# Point mutations in a nanobody against a phage head closure protein

The target is a phage head closure protein from Massilia, possibly a single domain of it.

Target sequence: MMNDRITLQRPGPGAGKLRAADAWVKVTEVWAKVLFPSGIEVVRAGTEVSIVKCSVRIRARRDIDTSWCVMFKGKAYDVESALPDTKDSQFMFLVCKGVS

Starting nanobody, numbered sequentially rather than by an antibody scheme: QVQLQESGGGLVQAGGSLRLSCAASGSISSDAELTWYRQAPGKQREWVATMLADGFTDYASSVEGRFTLSRDNAKNTVYLQMNSLKPEDTAVYYCNLYDYEGNYWGQGTQVTVSS

Folding the sequences together gives this model.
Amino acid sequence: MMNDRITLQRPGPGAGKLRAADAWVKVTEVWAKVLFPSGIEVVRAGTEVSIVKCSVRIRARRDIDTSWCVMFKGKAYDVESALPDTKDSQFMFLVCKGVS
Amino acid sequence: QVQLQESGGGLVQAGGSLRLSCAASGSISSDAELTWYRQAPGKQREWVATMLADGFTDYASSVEGRFTLSRDNAKNTVYLQMNSLKPEDTAVYYCNLYDYEGNYWGQGTQVTVSS
């Protein structure tokens, strides 16, 4: 059951330039199942940074690459890989990483 | 609530064409993802094709190049154009709509392809 709503975003034309931190272009919103398998945290000395990984299952589309990100509940998660669901070809997984 | 009705099935000779329709009882929401499935006797239900909300389409490998999705938003209808039909395409075809309210299924339409 894909009850989560996410936004797929790609880098904008000015991604190599300083665009007021809003270098993302919205592609679309899709239904998804977002899983946070462990809530993995990496704490850096002197910073409060937590690395968060998630698996995002969506209906397959072939235009996504690792330059894209997933926006979910106000946070951006970079796409690290786009993998087919080997058990059901109508779906795919996005392995994503973000900083909470 | 949205109700779905498939139509356009029937008997056709191999190599022929059919166009299936999936008509919604109301406006198809802007977040809807629409999928065709099929089920032949004695087999598990099989994914055929999906149209995402932005119009992106994907197809099962067994039908890619032969089947084409399209939609008419004014009529709240999604179409599956089936060309170069083969006997193995014989099945009941089901339309599914997935949106913020959940899943909606049609009753199915029979497609029979004779050799």
């Amino acid at each position: 059951m894909m009850n989560d709503r996410i936004t797929l975003q790609r880098p904008g034309p000015g991604a190599g330039k300083l665009r007021a931190a809003d270098a993302w272009v919205k592609v679309t919103e899709v239904w998804a199942k977002v899983l946070f398998p462990s809530g993995i945290e990496v704490v850096r000395a002197g910073t409060e940074v937590s690395i968060v990984k998630c698996s995002v299952r969506i209906r397959a589309r072939r235009d996504i690459d690792t330059s894209w990100c997933v926006m979910f509940k106000g946070k951006a998660y970079d796409v690290e890989s786009a993998l087919p669901d080997t058990k059901d070809s109508q779906f795919m997984f996005l392995v994503c990483k973000g900083v909470s | 609530q949205v109700q779905l009705q498939e139509s356009g099935g029937g008997l056709v000779q191999a190599g022929g064409s059919l166009r299936l329709s999936c008509a919604a009882s109301g406006s198809i929401s802007s977040d809807a993802e629409l999928t065709w499935y099929r089920q032949a006797p004695g087999k598990q239900r099989e994914w055929v094709a999906t149209m995402l909300a932005d119009g992106f389409t994907d197809y099962a490998s067994s039908v890619e190049g032969r089947f084409t999705l399209s939609r008419d938003n004014a009529k709240n209808t999604v179409y599956l154009q089936m060309n170069s039909l083969k006997p193995e395409d014989t099945a009941v075809y089901y339309c599914n709509l997935y949106d913020y309210e959940g899943n909606y299924w049609g009753q199915g339409t029979q497609v029979t392809v004779s050799s």

All structures and effects on binding described here are computed predictions, not laboratory measurements.

## Tryptophan in place of Tyr98

Under tryptophan in place of Tyr98, in the binder's CDR3, the predicted affinity moves sharply downward from that of the starting design. The tyrosine rests against the target's Met1, Met2 and Trp31 and hydrogen-bonds to Asn3 and the Met2 backbone. The candidate has no reliable pose, so it is only an inference that the larger indole fits poorly. The starting design remains the running best.

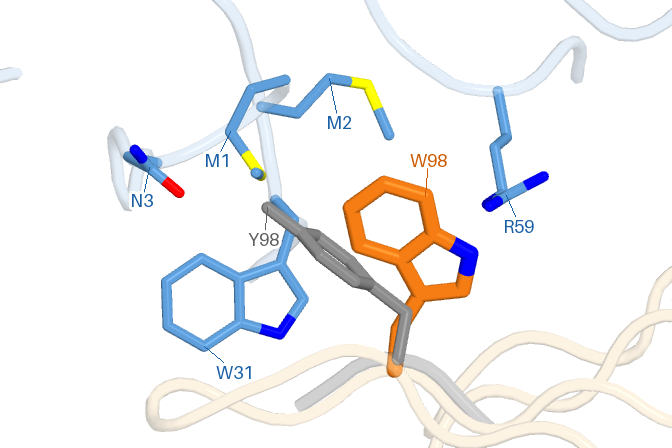
Tryptophan (orange) in place of Tyr98 (gray), overlaid on the earlier pose, with target Met1, Met2, Asn3, Trp31 and Arg59 in blue. These views use one predicted model apiece and draw its polar contacts as dashes; some don't hold up in repeat predictions, and the text doesn't count them.

## Phenylalanine in place of Tyr98

With phenylalanine in place of Tyr98, modelled binding to the target is greatly reduced, and the mutation is dropped. The ring survives, but the hydroxyl is gone and no dependable pose emerges. In this background, the hydrogen bonds to the target's Met2 and Asn3 may help hold the binder in position.

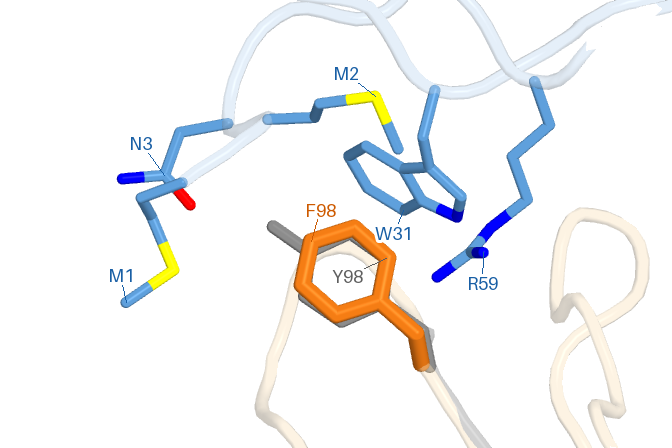
Phenylalanine in place of Tyr98, overlaid on the earlier pose near target Met2, Asn3 and Trp31.

## Leucine in place of Phe56

For leucine in place of Phe56, in CDR2, the predicted direction of binding is steeply downward. The phenylalanine lies against Arg61 and Asp63 in a target loop, and a flat ring is generally a good partner for arginine. Leucine may cover this surface less well at this stage, although the candidate's placement is too uncertain to tell. Phe56 stays.

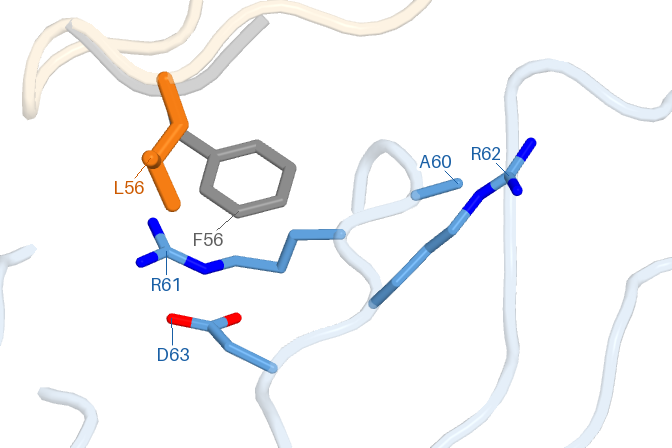
Leucine in place of Phe56, overlaid on the earlier pose near target Arg61 and Asp63.

## Tyrosine in place of Phe56

Under tyrosine in place of Phe56, the computed affinity moves upward. The ring still meets the target's Arg61 and Asp63, and the residue now also hydrogen-bonds to the backbone of Arg62. The gain plausibly comes from adding a polar anchor without giving up any packing. This candidate becomes the running best.

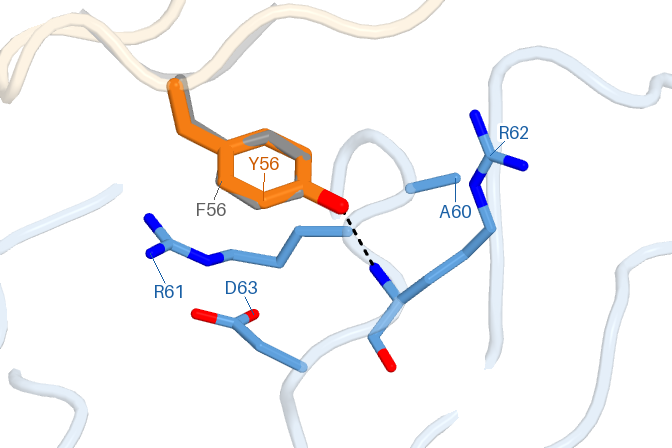
Tyrosine in place of Phe56, beside target Arg61, Arg62 and Asp63.

## Isoleucine in place of Asp58

With isoleucine in place of Asp58, in CDR2, binding is expected to be much reduced. The aspartate forms a salt bridge with the target's Arg62, which a hydrocarbon side chain cannot do. The candidate cannot be placed with confidence, suggesting that this charge pair matters, and Asp58 is retained.

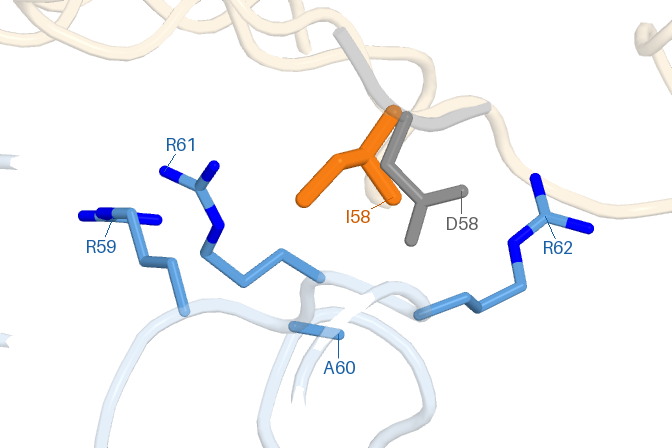
Isoleucine in place of Asp58, overlaid on the earlier pose near target Arg61 and Arg62.

## Glutamate in place of Tyr56

Glutamate in place of Tyr56 points to far weaker predicted binding, with no trustworthy pose. The tyrosine's packing against the target's Arg61 and Asp63 and its bond to the Arg62 backbone are exchanged for a negative charge. Despite the nearby arginines, that charge may be repelled by target Asp63. The running best keeps Tyr56.

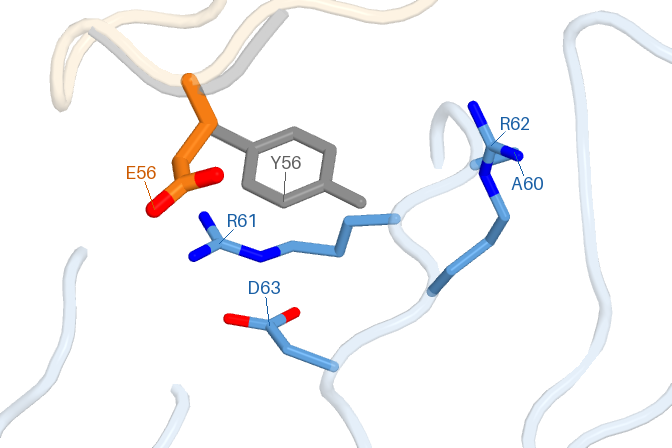
Glutamate in place of Tyr56, overlaid on the earlier pose near target Arg61, Arg62 and Asp63.

## Glycine in place of Leu52

Under glycine in place of Leu52, in CDR2, the modelled affinity falls steeply, and the mutation is set aside. The leucine leans on the target's Arg59 and Arg61, whose long side chains offer nonpolar surface as well as charge. Glycine probably leaves a gap and loosens the binder's loop, though no reliable pose is available to show it.

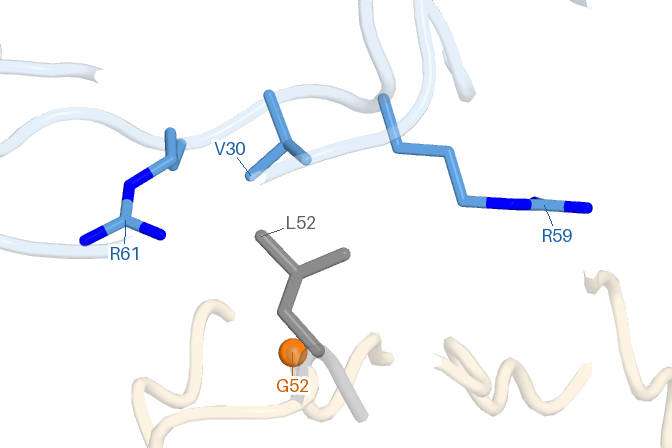
Glycine in place of Leu52, with target Val30, Arg59 and Arg61.

## Threonine in place of Asp99

With threonine in place of Asp99, in CDR3, predicted binding is enhanced. Either residue only grazes the target's Trp31, so direct contact does not explain the result. Elsewhere, the binder's Asp31 gains a further hydrogen bond to that tryptophan, which hints at an indirect effect. Thr99 joins Tyr56 in the running best.

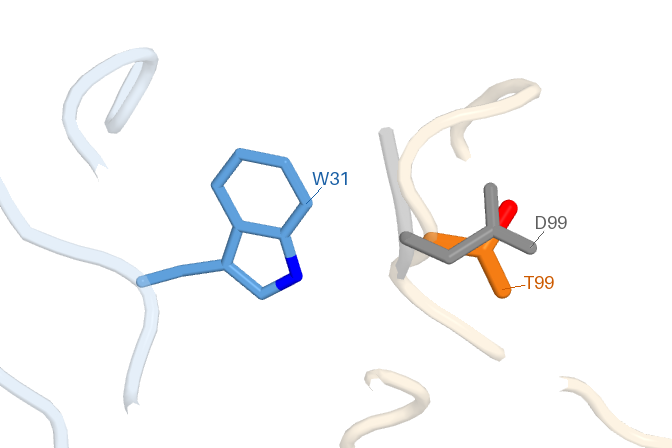
Threonine in place of Asp99, near target Trp31.

## Serine in place of Leu52

For serine in place of Leu52, the computed trend in binding is strongly downward. Where leucine meets the target's Arg59 and Arg61, serine hardly reaches Arg61. The binder's Thr50 comes up against Arg59, but its Glu33 stops packing there and its Asp31 loses the newly gained bond to target Trp31. Like glycine, serine seems too small for the site, and Leu52 stays.

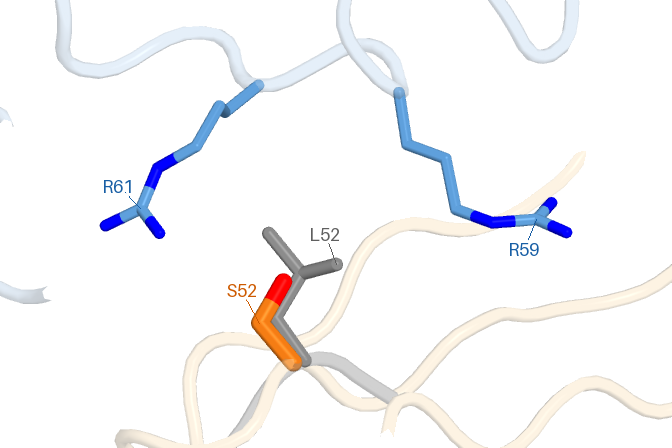
Serine in place of Leu52, with target Arg59 and Arg61.

## Phenylalanine in place of Asp54

Under phenylalanine in place of Asp54, in CDR2, the predicted affinity drops a long way. The aspartate touches the target's Thr28 and forms a salt bridge with Arg61. The ring instead settles against Lys26, Thr28 and Glu29, and the pose shifts.

The binder's Asp31, Glu33 and Tyr37 find new contacts with the target's Arg5, Val30 and Arg59, respectively. However, Glu33 loses its salt bridge to Arg59 and Asp31 loses a hydrogen bond to Trp31. The new contacts apparently cannot replace the lost charge pairs, and the candidate is discarded.

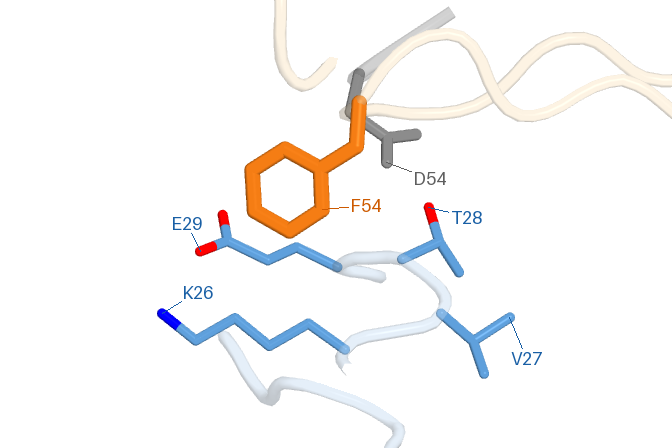
Phenylalanine in place of Asp54, with the earlier binder overlaid on the new pose beside target Lys26, Thr28 and Glu29.

## Glutamate in place of Asp54

With glutamate in place of Asp54, modelled binding is also heavily reduced, and the pose is uncertain. The charge is conserved but sits further from the backbone. Fitting beside the target's Thr28 while pairing with Arg61 may require the shorter reach of aspartate, which is kept.

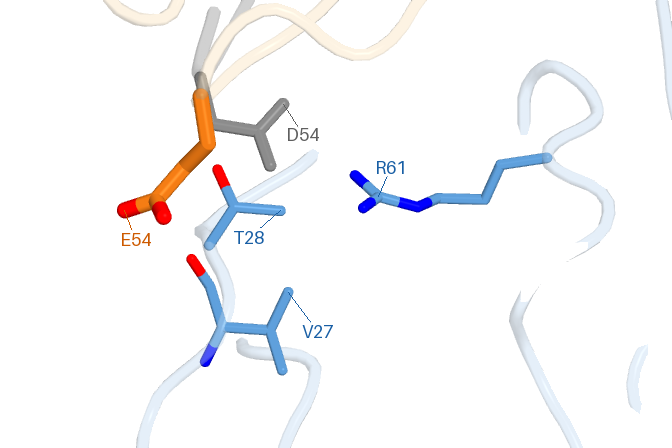
Glutamate in place of Asp54, overlaid on the earlier pose near target Thr28 and Arg61.

## Isoleucine in place of Tyr98

Isoleucine in place of Tyr98 sends predicted binding far downward. In the running best, the tyrosine contacts the target's Met1, Met2, Trp31 and Arg59 and hydrogen-bonds to the Met2 backbone. A shorter, branched side chain presumably cannot span this surface, although the candidate yields no firm pose. Tyr98 remains.

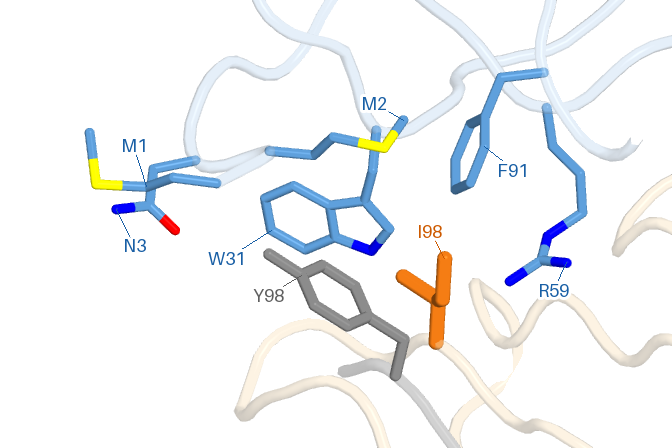
Isoleucine in place of Tyr98, with target Met1, Met2, Trp31 and Arg59.

## Phenylalanine in place of Leu52

Under phenylalanine in place of Leu52, the expected affinity moves upward. The ring keeps leucine's contacts with the target's Arg59 and Arg61 and extends to Val30 and Ala60. Around it, the binder's Glu33 meets Val30, Thr50 meets Arg59, and Tyr56 adds a hydrogen bond to the backbone of target Asp63. A larger nonpolar group seems to fill the site better and settle its neighbours. The running best now carries Phe52, Tyr56 and Thr99.

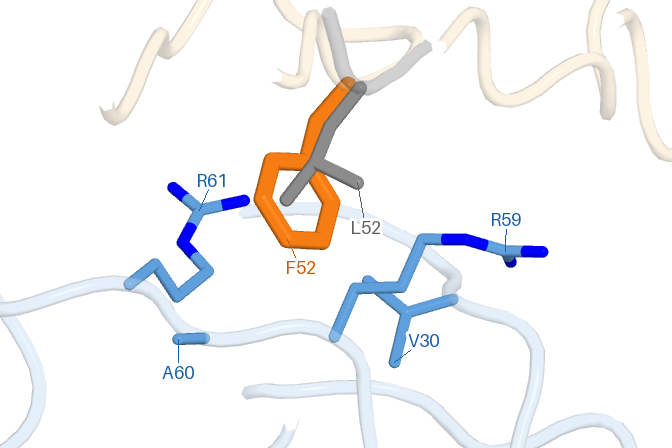
Phenylalanine in place of Leu52, with target Val30, Arg59, Ala60 and Arg61.

## Aspartate in place of Asn103

With aspartate in place of Asn103, in CDR3, predicted binding is roughly maintained. Neither residue makes a lasting contact with the target, so the added charge probably has nothing to act on. The mutation is not carried forward.

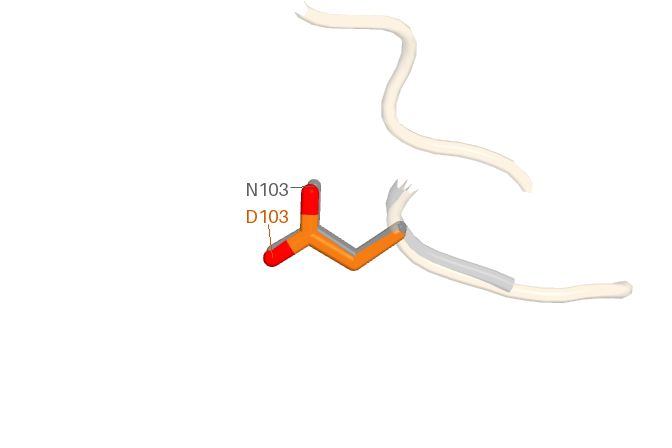
Aspartate in place of Asn103, with no target residue close enough to draw.

## Phenylalanine in place of Tyr98, alongside Phe52, Tyr56 and Thr99

For phenylalanine in place of Tyr98 in this background, computed binding shows no clear movement. The ring keeps its contacts with the target's Met2, Trp31 and Arg59 and gives up the hydrogen bond to the Met2 backbone. The same mutation is very costly in the starting design, so the interface may now be secure enough to spare that bond. With no gain, Tyr98 stays.

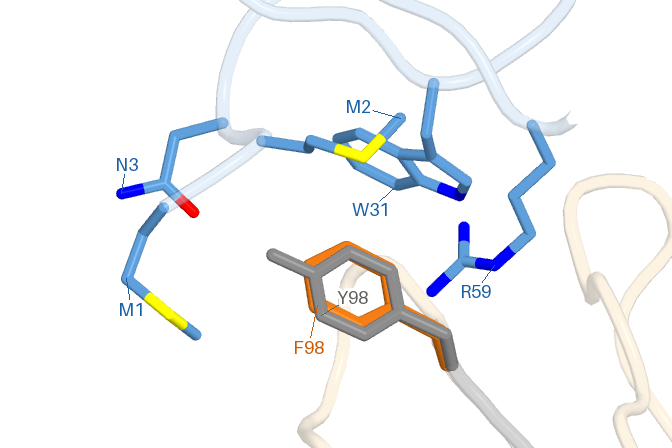
Phenylalanine in place of Tyr98, with target Met2, Trp31 and Arg59.

## Valine in place of Tyr56

Under valine in place of Tyr56, the predicted affinity barely moves. Valine still touches the target's Arg61 but loses the contact with Asp63 and the bonds to the Arg62 and Asp63 backbone, while the binder's Asp58 gains contact with target Ala60. These contacts do not explain why valine is tolerated when leucine earlier is not; support from Phe52 is one possibility. The running best is unchanged.

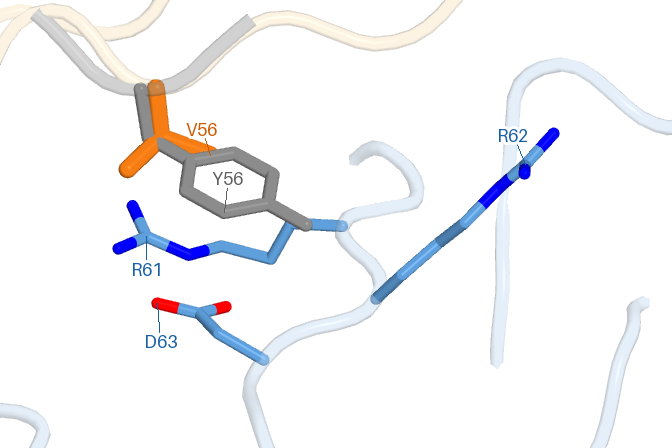
Valine in place of Tyr56, with target Arg61, Arg62 and Asp63.

## Phenylalanine in place of Thr99

With phenylalanine in place of Thr99, modelled binding is reduced. The ring makes real contact with the target's Trp31, which threonine only brushes. Yet the binder's Asp31 loses a hydrogen bond to that tryptophan, and its Glu33 parts from target Val30. The added bulk appears to disturb more useful interactions than it supplies, so Thr99 is retained.

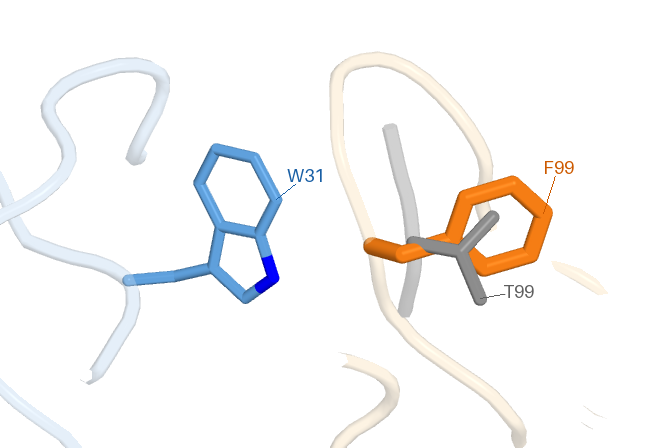
Phenylalanine in place of Thr99, beside target Trp31.

## Tyrosine in place of Phe52

Tyrosine in place of Phe52 takes predicted binding sharply downward. The new residue hydrogen-bonds to the target's Arg61, keeps Val30 and reaches Thr28, but it leaves Arg59 and Ala60 as the pose shifts. The binder's Tyr37 gains a bond to target Arg59, and its Asp54 engages target Lys26 and Thr28.

As with phenylalanine at position 54, the binder's Glu33 loses its salt bridge to Arg59 and its Asp31 loses a bond to Trp31. The site seems unable to accept a hydroxyl without displacing the binder. Phe52 stays.

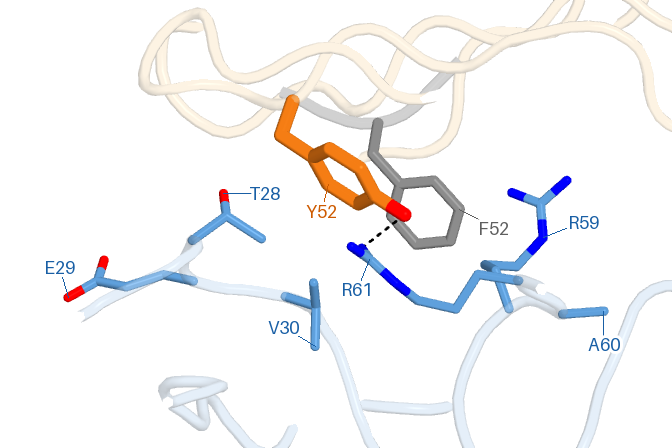
Tyrosine in place of Phe52, with target Thr28, Val30, Arg59 and Arg61.

## What this target wants from a binder

The best design overall has phenylalanine in place of Leu52, tyrosine in place of Phe56 and threonine in place of Asp99. Its interface is modelled with confidence, and its predicted binding is far better than that of the starting design.

Final sequence: QVQLQESGGGLVQAGGSLRLSCAASGSISSDAELTWYRQAPGKQREWVATMFADGYTDYASSVEGRFTLSRDNAKNTVYLQMNSLKPEDTAVYYCNLYTYEGNYWGQGTQVTVSS

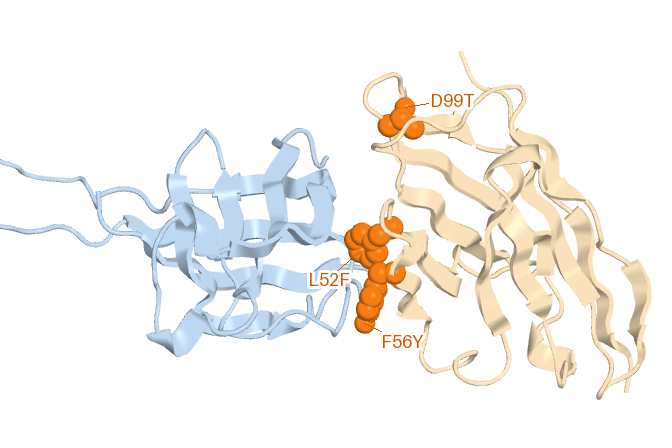
The final complex, with the target in pale blue, the binder in pale orange and the side chains that differ from the start as orange spheres.

The predictions favor a binder that meets the target's arginines with well-placed acids: Glu33 for Arg59, Asp54 for Arg61, and Asp58 and Glu64 for Arg62. Among these, only positions 54 and 58 are tested by mutation, and both do best with aspartate. The binder's Asp31 and Tyr100 engage target Trp31, and its framework residues Tyr37 and Trp47 cover the loop around target Gln90, though none of these is varied.

Position 52 favors a large, nonpolar side chain, with phenylalanine best against target Val30 and Arg59 through Arg61. Position 56 favors tyrosine, which can bond to the target's backbone, and position 98 favors a six-membered aromatic ring, most dependably tyrosine. Valine at 56 and phenylalanine at 98 are tolerated in the improved design. Position 99 does best with a small, neutral threonine.

The predictions weigh against glycine, serine or tyrosine at 52, a longer acid or a ring at 54, leucine or glutamate at 56, isoleucine at 58, tryptophan or isoleucine at 98, and bulk at 99. They also disfavor new contacts that come at the cost of the binder's hold on the target's Trp31 and Arg59.